# Replacements in a minibinder against an HTH domain protein

The target is an HTH domain protein from Thalassoglobus neptunius.

Target sequence: MPNPNHKQWEHWELDLLGTDTDEAIAQQLNRSRSSVYTQRRRQGIPPHIPHKLEWPKRIVKKLGKVPAHEIAKEMGCSRNTVNNEIRRRGLKGYQG

Starting binder: SNLPTEPLSDQELLDMIVAYQQQLAQLEAAARAAGAGVARANAPARRSLRRDIRVLERQWRRRQRRRQQ

Modelled complex:
């Protein structure tokens, strides 16, 4: 029987998993880091790994204009890393 | 670098090491395949990941040595 105090995961909360570290997401959602880690693992989402990428101009011209997974493969980074960079630059996401 | 306010579990630490190693491998493969511009662009990330992996592996070895003391 479900625990009546168990917080269910809303769709918008699930969309945040992997976009930042589990600790950062936990703070944003007022949930424990362990619960964020567990749910992220259940969803098969890789962890956010903070690292600094530089972005060649050739790649920047593609941001928002081709699917993010193509850029991620070319750069060797995650789709979330590409989407975060699109957002940081104020660009529209890819519209197929 | 900075640890969270709660310590990582052993499973969290192992998962993080594996994930960081996989990310590094992806950056290395892209650097080989996509030309000098991409290799140059992702070199800081490769250096940072190598450093972070060493830090995480040192934490793991420290936990293993604890059982011998």

Every structure here is predicted, and every verdict on binding is computed from those models rather than measured.

## Leu8 to Met

Leu8, in the binder's N-terminal loop, only grazes target Arg33. With Met here, predicted affinity is similar to that of the starting design, which remains the incumbent. Met is just as peripheral, so probably neither side chain contributes much.

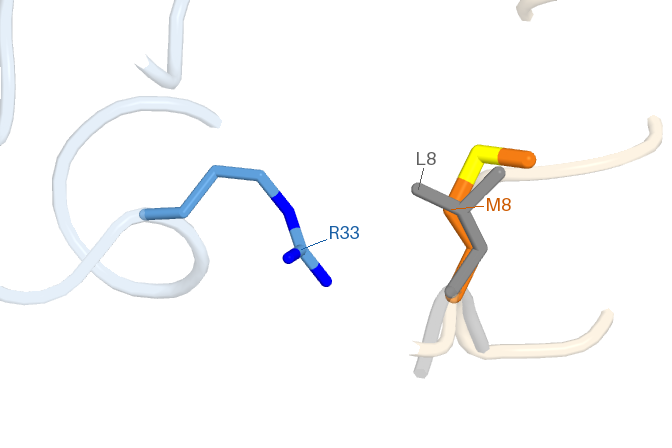
Leu8 to Met beside target Arg33, with the old side chain gray, the new one orange and the target blue. In every panel, a dashed line is a polar contact in that particular model; only those that persist from model to model count as bonds in the text.

## Gln26 to Ile, Asn42 to Leu, Leu49 to Phe

In the binder's first helix, Gln26 rests against target Gly76. In its second, Asn42 hydrogen-bonds to the target's Met75 backbone and Leu49 brushes target Ile49. Introducing these replacements sharply decreases predicted affinity. The mutant cannot be placed reliably; Leu cannot make Asn's hydrogen bond, but any of the three could be responsible.

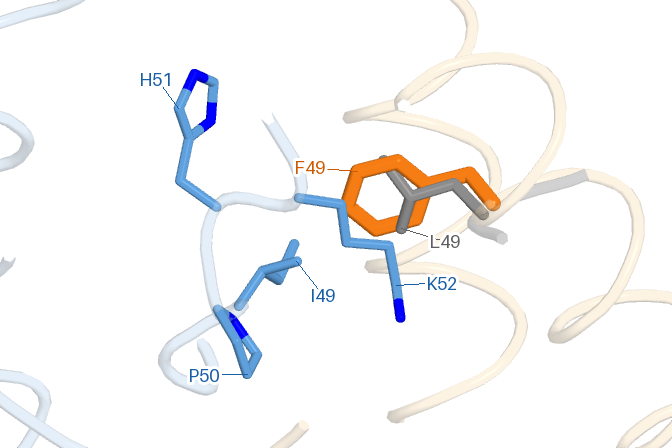
Leu49 to Phe near target Ile49, Pro50, His51 and Lys52.

## Glu6 to Met, Glu12 to Asp, Ala34 to Lys

Target Arg33 hydrogen-bonds to the binder's Glu6 backbone and pairs with its Glu12, which also contacts target Tyr37. Binder Ala34 skims target Arg58 and Glu74. Placed in the incumbent, these replacements shift modelled binding very unfavorably. No dependable complex emerges. Asp may be too short for the salt bridge, or Lys may be repelled by target Arg58.

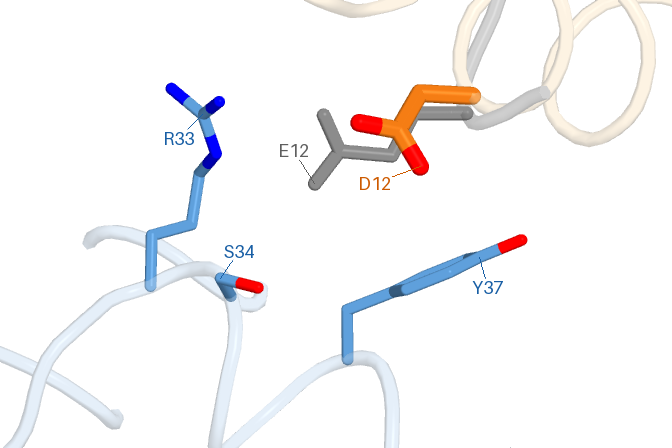
Glu12 to Asp, overlaid on the earlier pose, with target Arg33, Ser34 and Tyr37.

## Gln11 to Asn, Ala30 to Lys, Asn42 to Trp

Binder Gln11 lightly touches target Tyr37, while binder Ala30 and Asn42 both engage target Met75. The computed call is far worse. The mutant's position is uncertain, although crowding from two larger side chains around that methionine is a plausible cause.

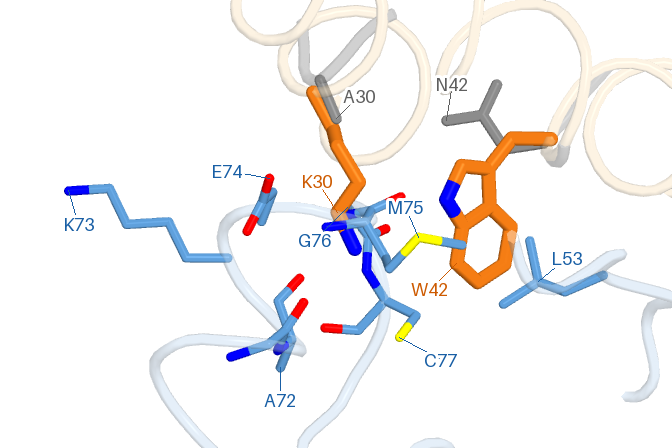
Asn42 to Trp and Ala30 to Lys, overlaid on the earlier pose, near target Leu53, Met75 and Gly76.

## Gln11 to His, Glu12 to Leu, Gln23 to Arg

Binder Gln11 and Glu12 sit by target Tyr37, with Glu12 bridging to target Arg33. Binder Gln23 contacts the target's Ile49 and His51 and hydrogen-bonds to its Gly76 backbone. This mutant's predicted affinity is far lower than the incumbent's. There is no trustworthy pose to inspect. Leu necessarily forfeits the salt bridge, but that loss is not tested alone.

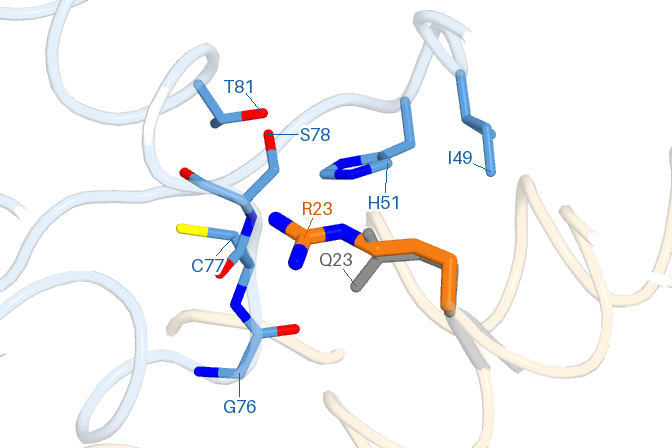
Gln23 to Arg, overlaid on the earlier pose, with target Ile49, His51 and Gly76.

## Glu6 to Lys

Binder Glu6 holds target Arg33 through a backbone hydrogen bond. Introducing Lys decreases predicted affinity. The bond survives, so the likely cost is electrostatic, with a positive side chain now beside an arginine.

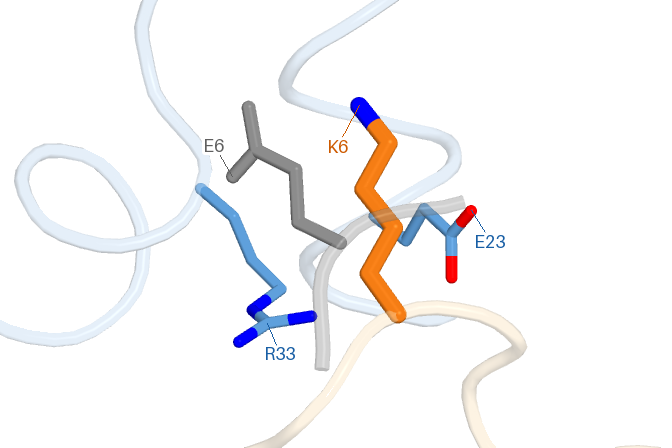
Glu6 to Lys near target Glu23 and Arg33.

## Gly37 to Asp

Gly37, early in the binder's second helix, scarcely reaches target Pro56. Placed in the incumbent, Asp shifts modelled binding favorably and is carried forward. It lies against that proline and forms a salt bridge with target Arg58, apparently exploiting a charge that glycine leaves unused.

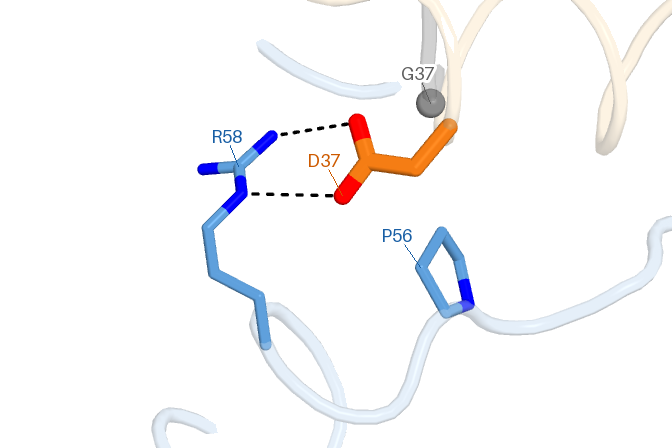
Gly37 to Asp with target Pro56 and Arg58.

## Gln23 to Pro, Gln26 to Asn, Ala36 to Gly

Binder Gln23 touches target Ile49 and hydrogen-bonds to the backbone of target Gly76, where binder Gln26 also rests. Binder Ala36 has no consistent partner. The computed call is better, and all three replacements join Asp37 in the incumbent.

Pro23 and Asn26 retain the packing, though the hydrogen bond goes. Elsewhere, binder Asn2 gains target His51, and binder Tyr20 gains target Pro50 and His51, while the binder's Ala41 loses a backbone hydrogen bond and its Ala45 a contact. Proline usually disturbs a helix, and here a small adjustment may improve the fit, but no single replacement can take the credit.

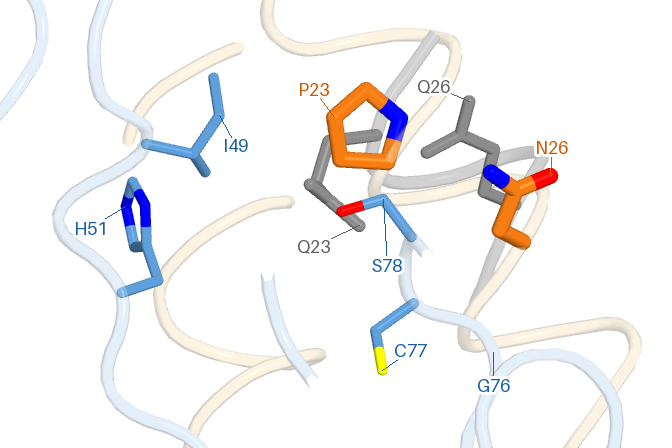
Gln23 to Pro and Gln26 to Asn near target Ile49, His51 and Gly76.

## Ala19 to Leu, Leu49 to Tyr, Asp52 to Leu

Binder Ala19 sits against target Pro47. Binder Leu49 touches target His51, to which binder Asp52 hydrogen-bonds. Predicted affinity is far lower for the mutant than for the incumbent. The binder slides, putting Leu19 on target Pro46 and both other new residues on target Ile49, and its Thr5 loses target Glu23. Added bulk and the missing histidine bond could both contribute.

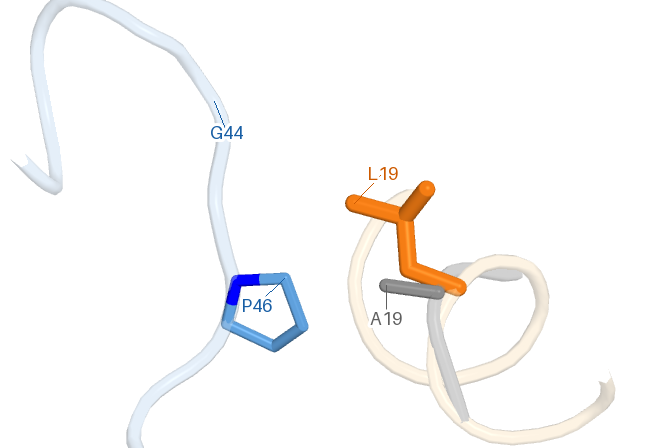
Ala19 to Leu by target Gly44 and Pro46, with the old binder overlaid on the new pose.

## Asp52 to Glu

Here only binder Asp52, the hydrogen-bond partner of target His51, changes. Introducing Glu decreases expected affinity. It leans on target Pro50 instead, and binder Asn2 loses both of those target residues. With charge conserved, the extra methylene probably spoils the geometry.

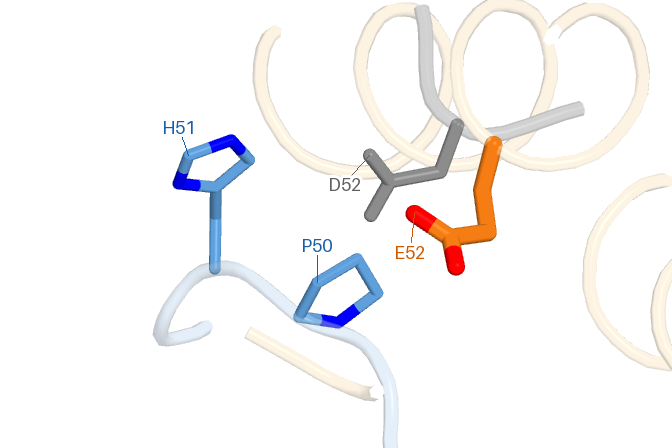
Asp52 to Glu beside target Pro50 and His51.

## Thr5 to Phe, Glu6 to Asn, Asn26 to Glu

In the incumbent, Thr5 hydrogen-bonds to target Glu23, Glu6 has both a backbone bond and a salt bridge to target Arg33, and Asn26 meets target Gly76. Together the replacements shift predicted binding very unfavorably. Phe5 and Glu26 find no lasting partner, and Asn6 hardly reaches the arginine. Stripping the loop of polar contacts likely explains part of the drop.

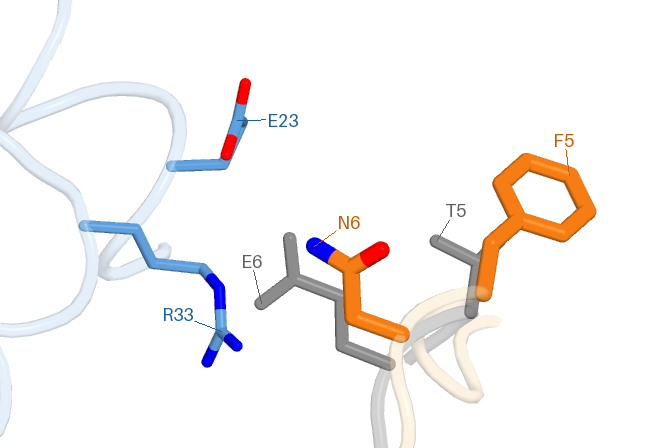
Glu6 to Asn and Thr5 to Phe near target Glu23 and Arg33.

## Asn26 to Thr

Binder Asn26 lies against target Gly76. For Thr, the computed call is worse. That contact persists, but others lapse, including binder Asn2 with target His51 and binder Tyr20 with target Pro50. A beta-branched residue may sit less comfortably in the helix; the local contacts do not explain the result.

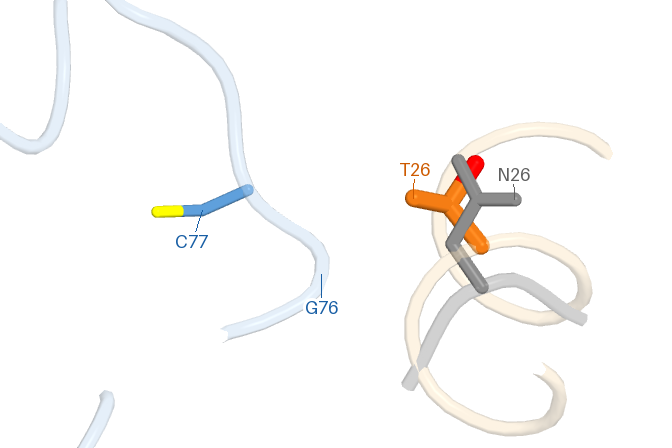
Asn26 to Thr with target Gly76 and Cys77.

## Pro4 to Ile, Leu8 to Ser, Asp15 to Asn

Binder Pro4 skirts target Glu23 and Arg33, and binder Leu8 grazes the latter. Binder Asp15 does more, nestling against target Tyr37, hydrogen-bonding to it and pairing with target Arg41. The mutant's predicted affinity is lower than the incumbent's. None of the new residues holds a contact, and the binder moves, its Glu12 picking up target Arg41. Neutralizing Asp15 is a reasonable suspect, though it is not isolated.

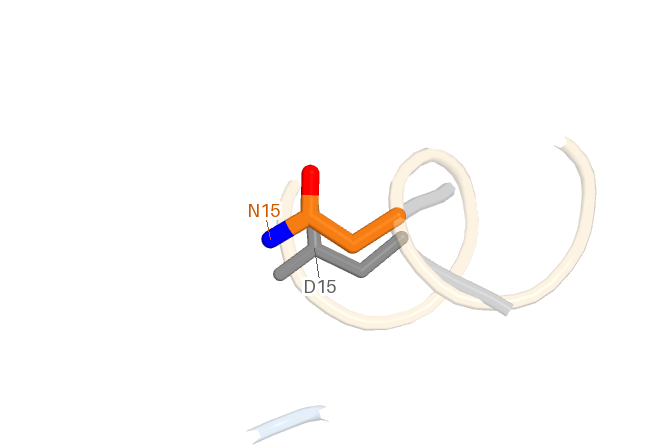
Asp15 to Asn, with the old binder overlaid on the new pose and no target residue close enough to draw.

## Asp37 to Tyr

Binder Asp37 touches target Pro56 and pairs with target Arg58. Introducing Tyr decreases predicted affinity. The ring contacts the target's Pro56, Arg58 and Ile59 and hydrogen-bonds to its Glu74, yet the salt bridge is gone and binder Tyr20 loses target Pro50 and His51. Broader local contact apparently cannot repay those losses.

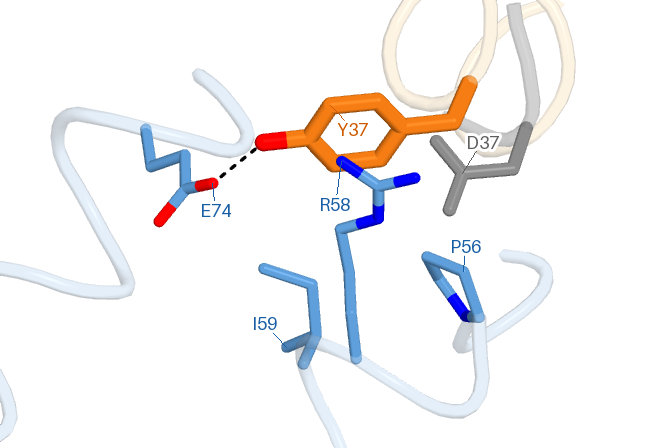
Asp37 to Tyr among target Pro56, Arg58, Ile59 and Glu74.

## Leu27 to Asp

Binder Leu27 makes a hydrophobic contact with target Leu53. Placed in the incumbent, Asp shifts modelled binding very unfavorably. It touches and hydrogen-bonds to target His51, which loses binder Asn2 and Tyr20. A carboxylate is costly to desolvate, and one replacing leucine in the middle of the interface probably costs more than its new bond returns.

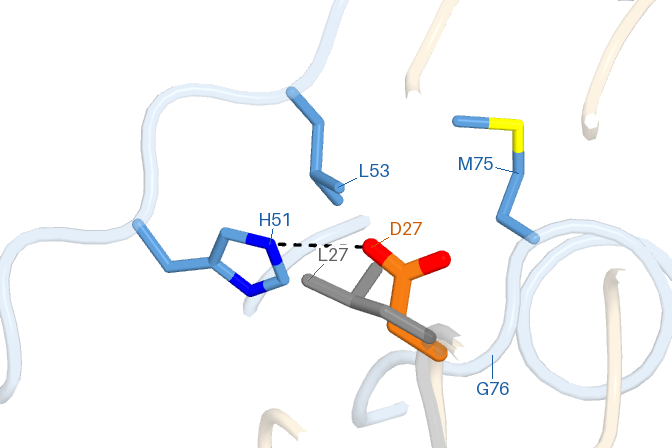
Leu27 to Asp with target His51, Leu53, Met75 and Gly76.

## Asp37 to Ser

This replacement puts a small, neutral side chain where binder Asp37 meets target Pro56 and Arg58. The computed call is worse. Ser keeps the proline contact but lacks the salt bridge, and binder Leu27 and Val38 lose hydrophobic contacts. Since Gly, Tyr and Ser all trail Asp, negative charge is the likeliest advantage.

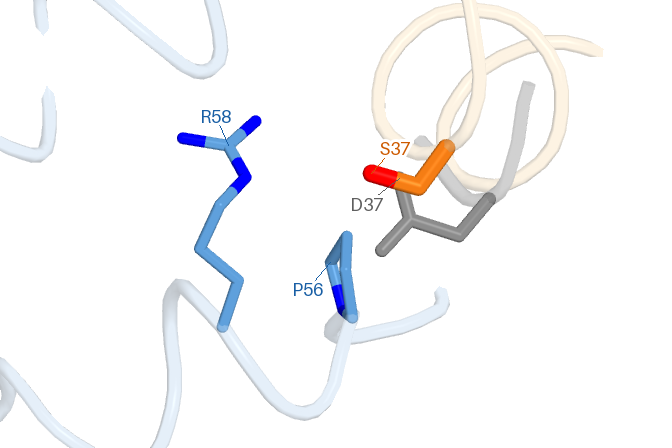
Asp37 to Ser beside target Pro56 and Arg58.

## Glu6 to Leu, Ala19 to Ile, Tyr20 to Phe

Binder Glu6 pairs with target Arg33, while the binder's Ala19 meets target Pro47 and its Tyr20 spans target Ile49, Pro50 and His51. Against the incumbent, predicted affinity is far lower. Leu6 gives up the bonds to the arginine, Ile19 stays on its proline, and Phe20 retains only target Ile49. Lost charge, added bulk and the missing hydroxyl may each matter.

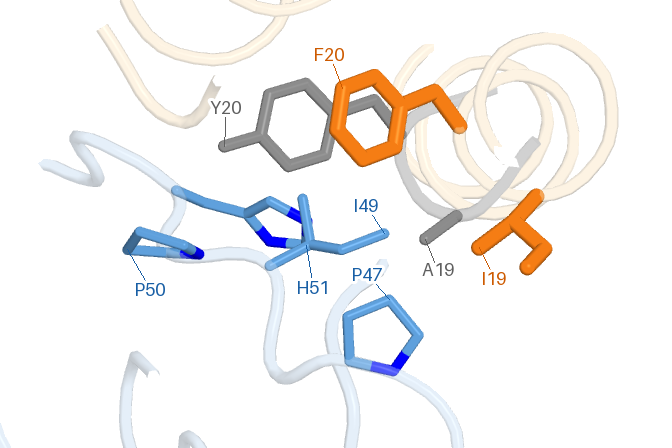
Tyr20 to Phe and Ala19 to Ile with target Pro47, Ile49, Pro50 and His51.

## Asn2 to Leu, Ala30 to Tyr, Ser48 to His

Binder Asn2 contacts target Pro50 and His51, binder Ala30 abuts target Met75, and binder Ser48 just brushes the histidine. Introducing these replacements greatly decreases predicted affinity. Leu2 keeps only the proline, His48 has no stable partner, and Tyr30 meets target Leu53, Gly76 and Cys77. The binder's Tyr20 and Asn26 lose contacts, perhaps because the new ring wedges the helix away, though its effect is not separable.

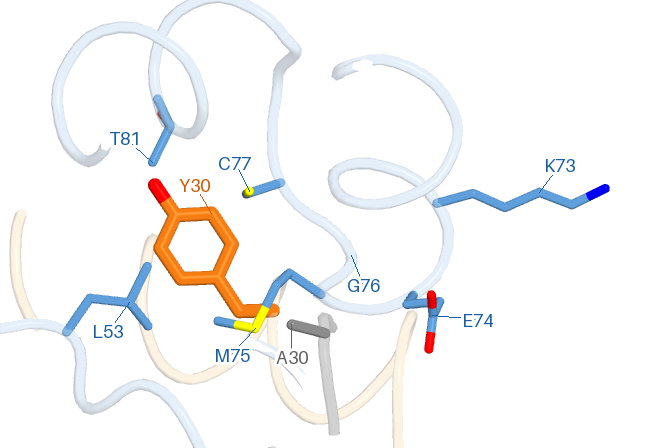
Ala30 to Tyr near target Leu53, Met75, Gly76 and Cys77.

## The resulting design and the target's preferences

The best design combines Gly37 to Asp with Gln23 to Pro, Gln26 to Asn and Ala36 to Gly. It has a confidently modelled interface and is predicted to bind far better than the starting binder.

Final sequence: SNLPTEPLSDQELLDMIVAYQQPLANLEAAARAAGGDVARANAPARRSLRRDIRVLERQWRRRQRRRQQ

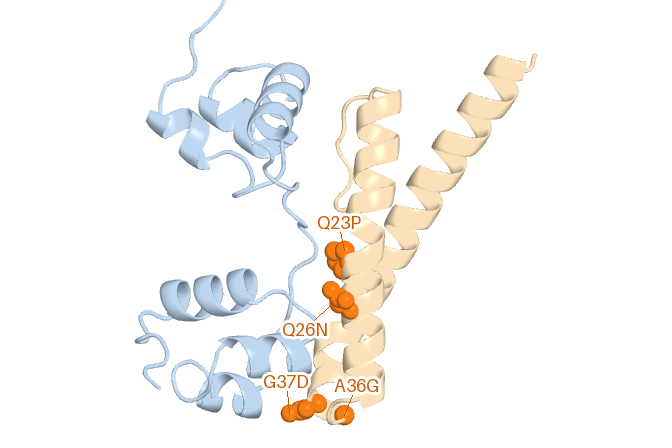
The final complex, with the target pale blue, the binder pale orange and side chains that differ from the start as orange spheres.

The predictions favor acidic side chains facing the target's arginines. The clearest case is binder Asp37 opposite target Arg58. Binder Glu6 and Glu12 serve target Arg33, and binder Asp15 serves target Arg41 and Tyr37, although the evidence for positions 12 and 15 comes from combined replacements. Nearby, binder Thr5 supplies hydrogen bonds to target Glu23.

Between these charged sites, the models favor closely fitted, largely nonpolar contacts. These place binder Tyr20 along target Ile49 to His51, binder Pro23 on target Ile49, binder Leu27 on target Leu53, and binder Val38 on target Ile59 and Met75. Among the binder's polar residues, Asn is preferred to Thr at 26 and Asp to Glu at 52, while Asn42 bonds to the target's Glu54 backbone.

The predictions argue against a positive charge at binder position 6, a carboxylate at 27 and a neutral residue at 37. More tentatively, they favor keeping Ala at 19 and 30 and Asn at 42, since every mutant with a larger residue there fares far worse, always alongside other replacements.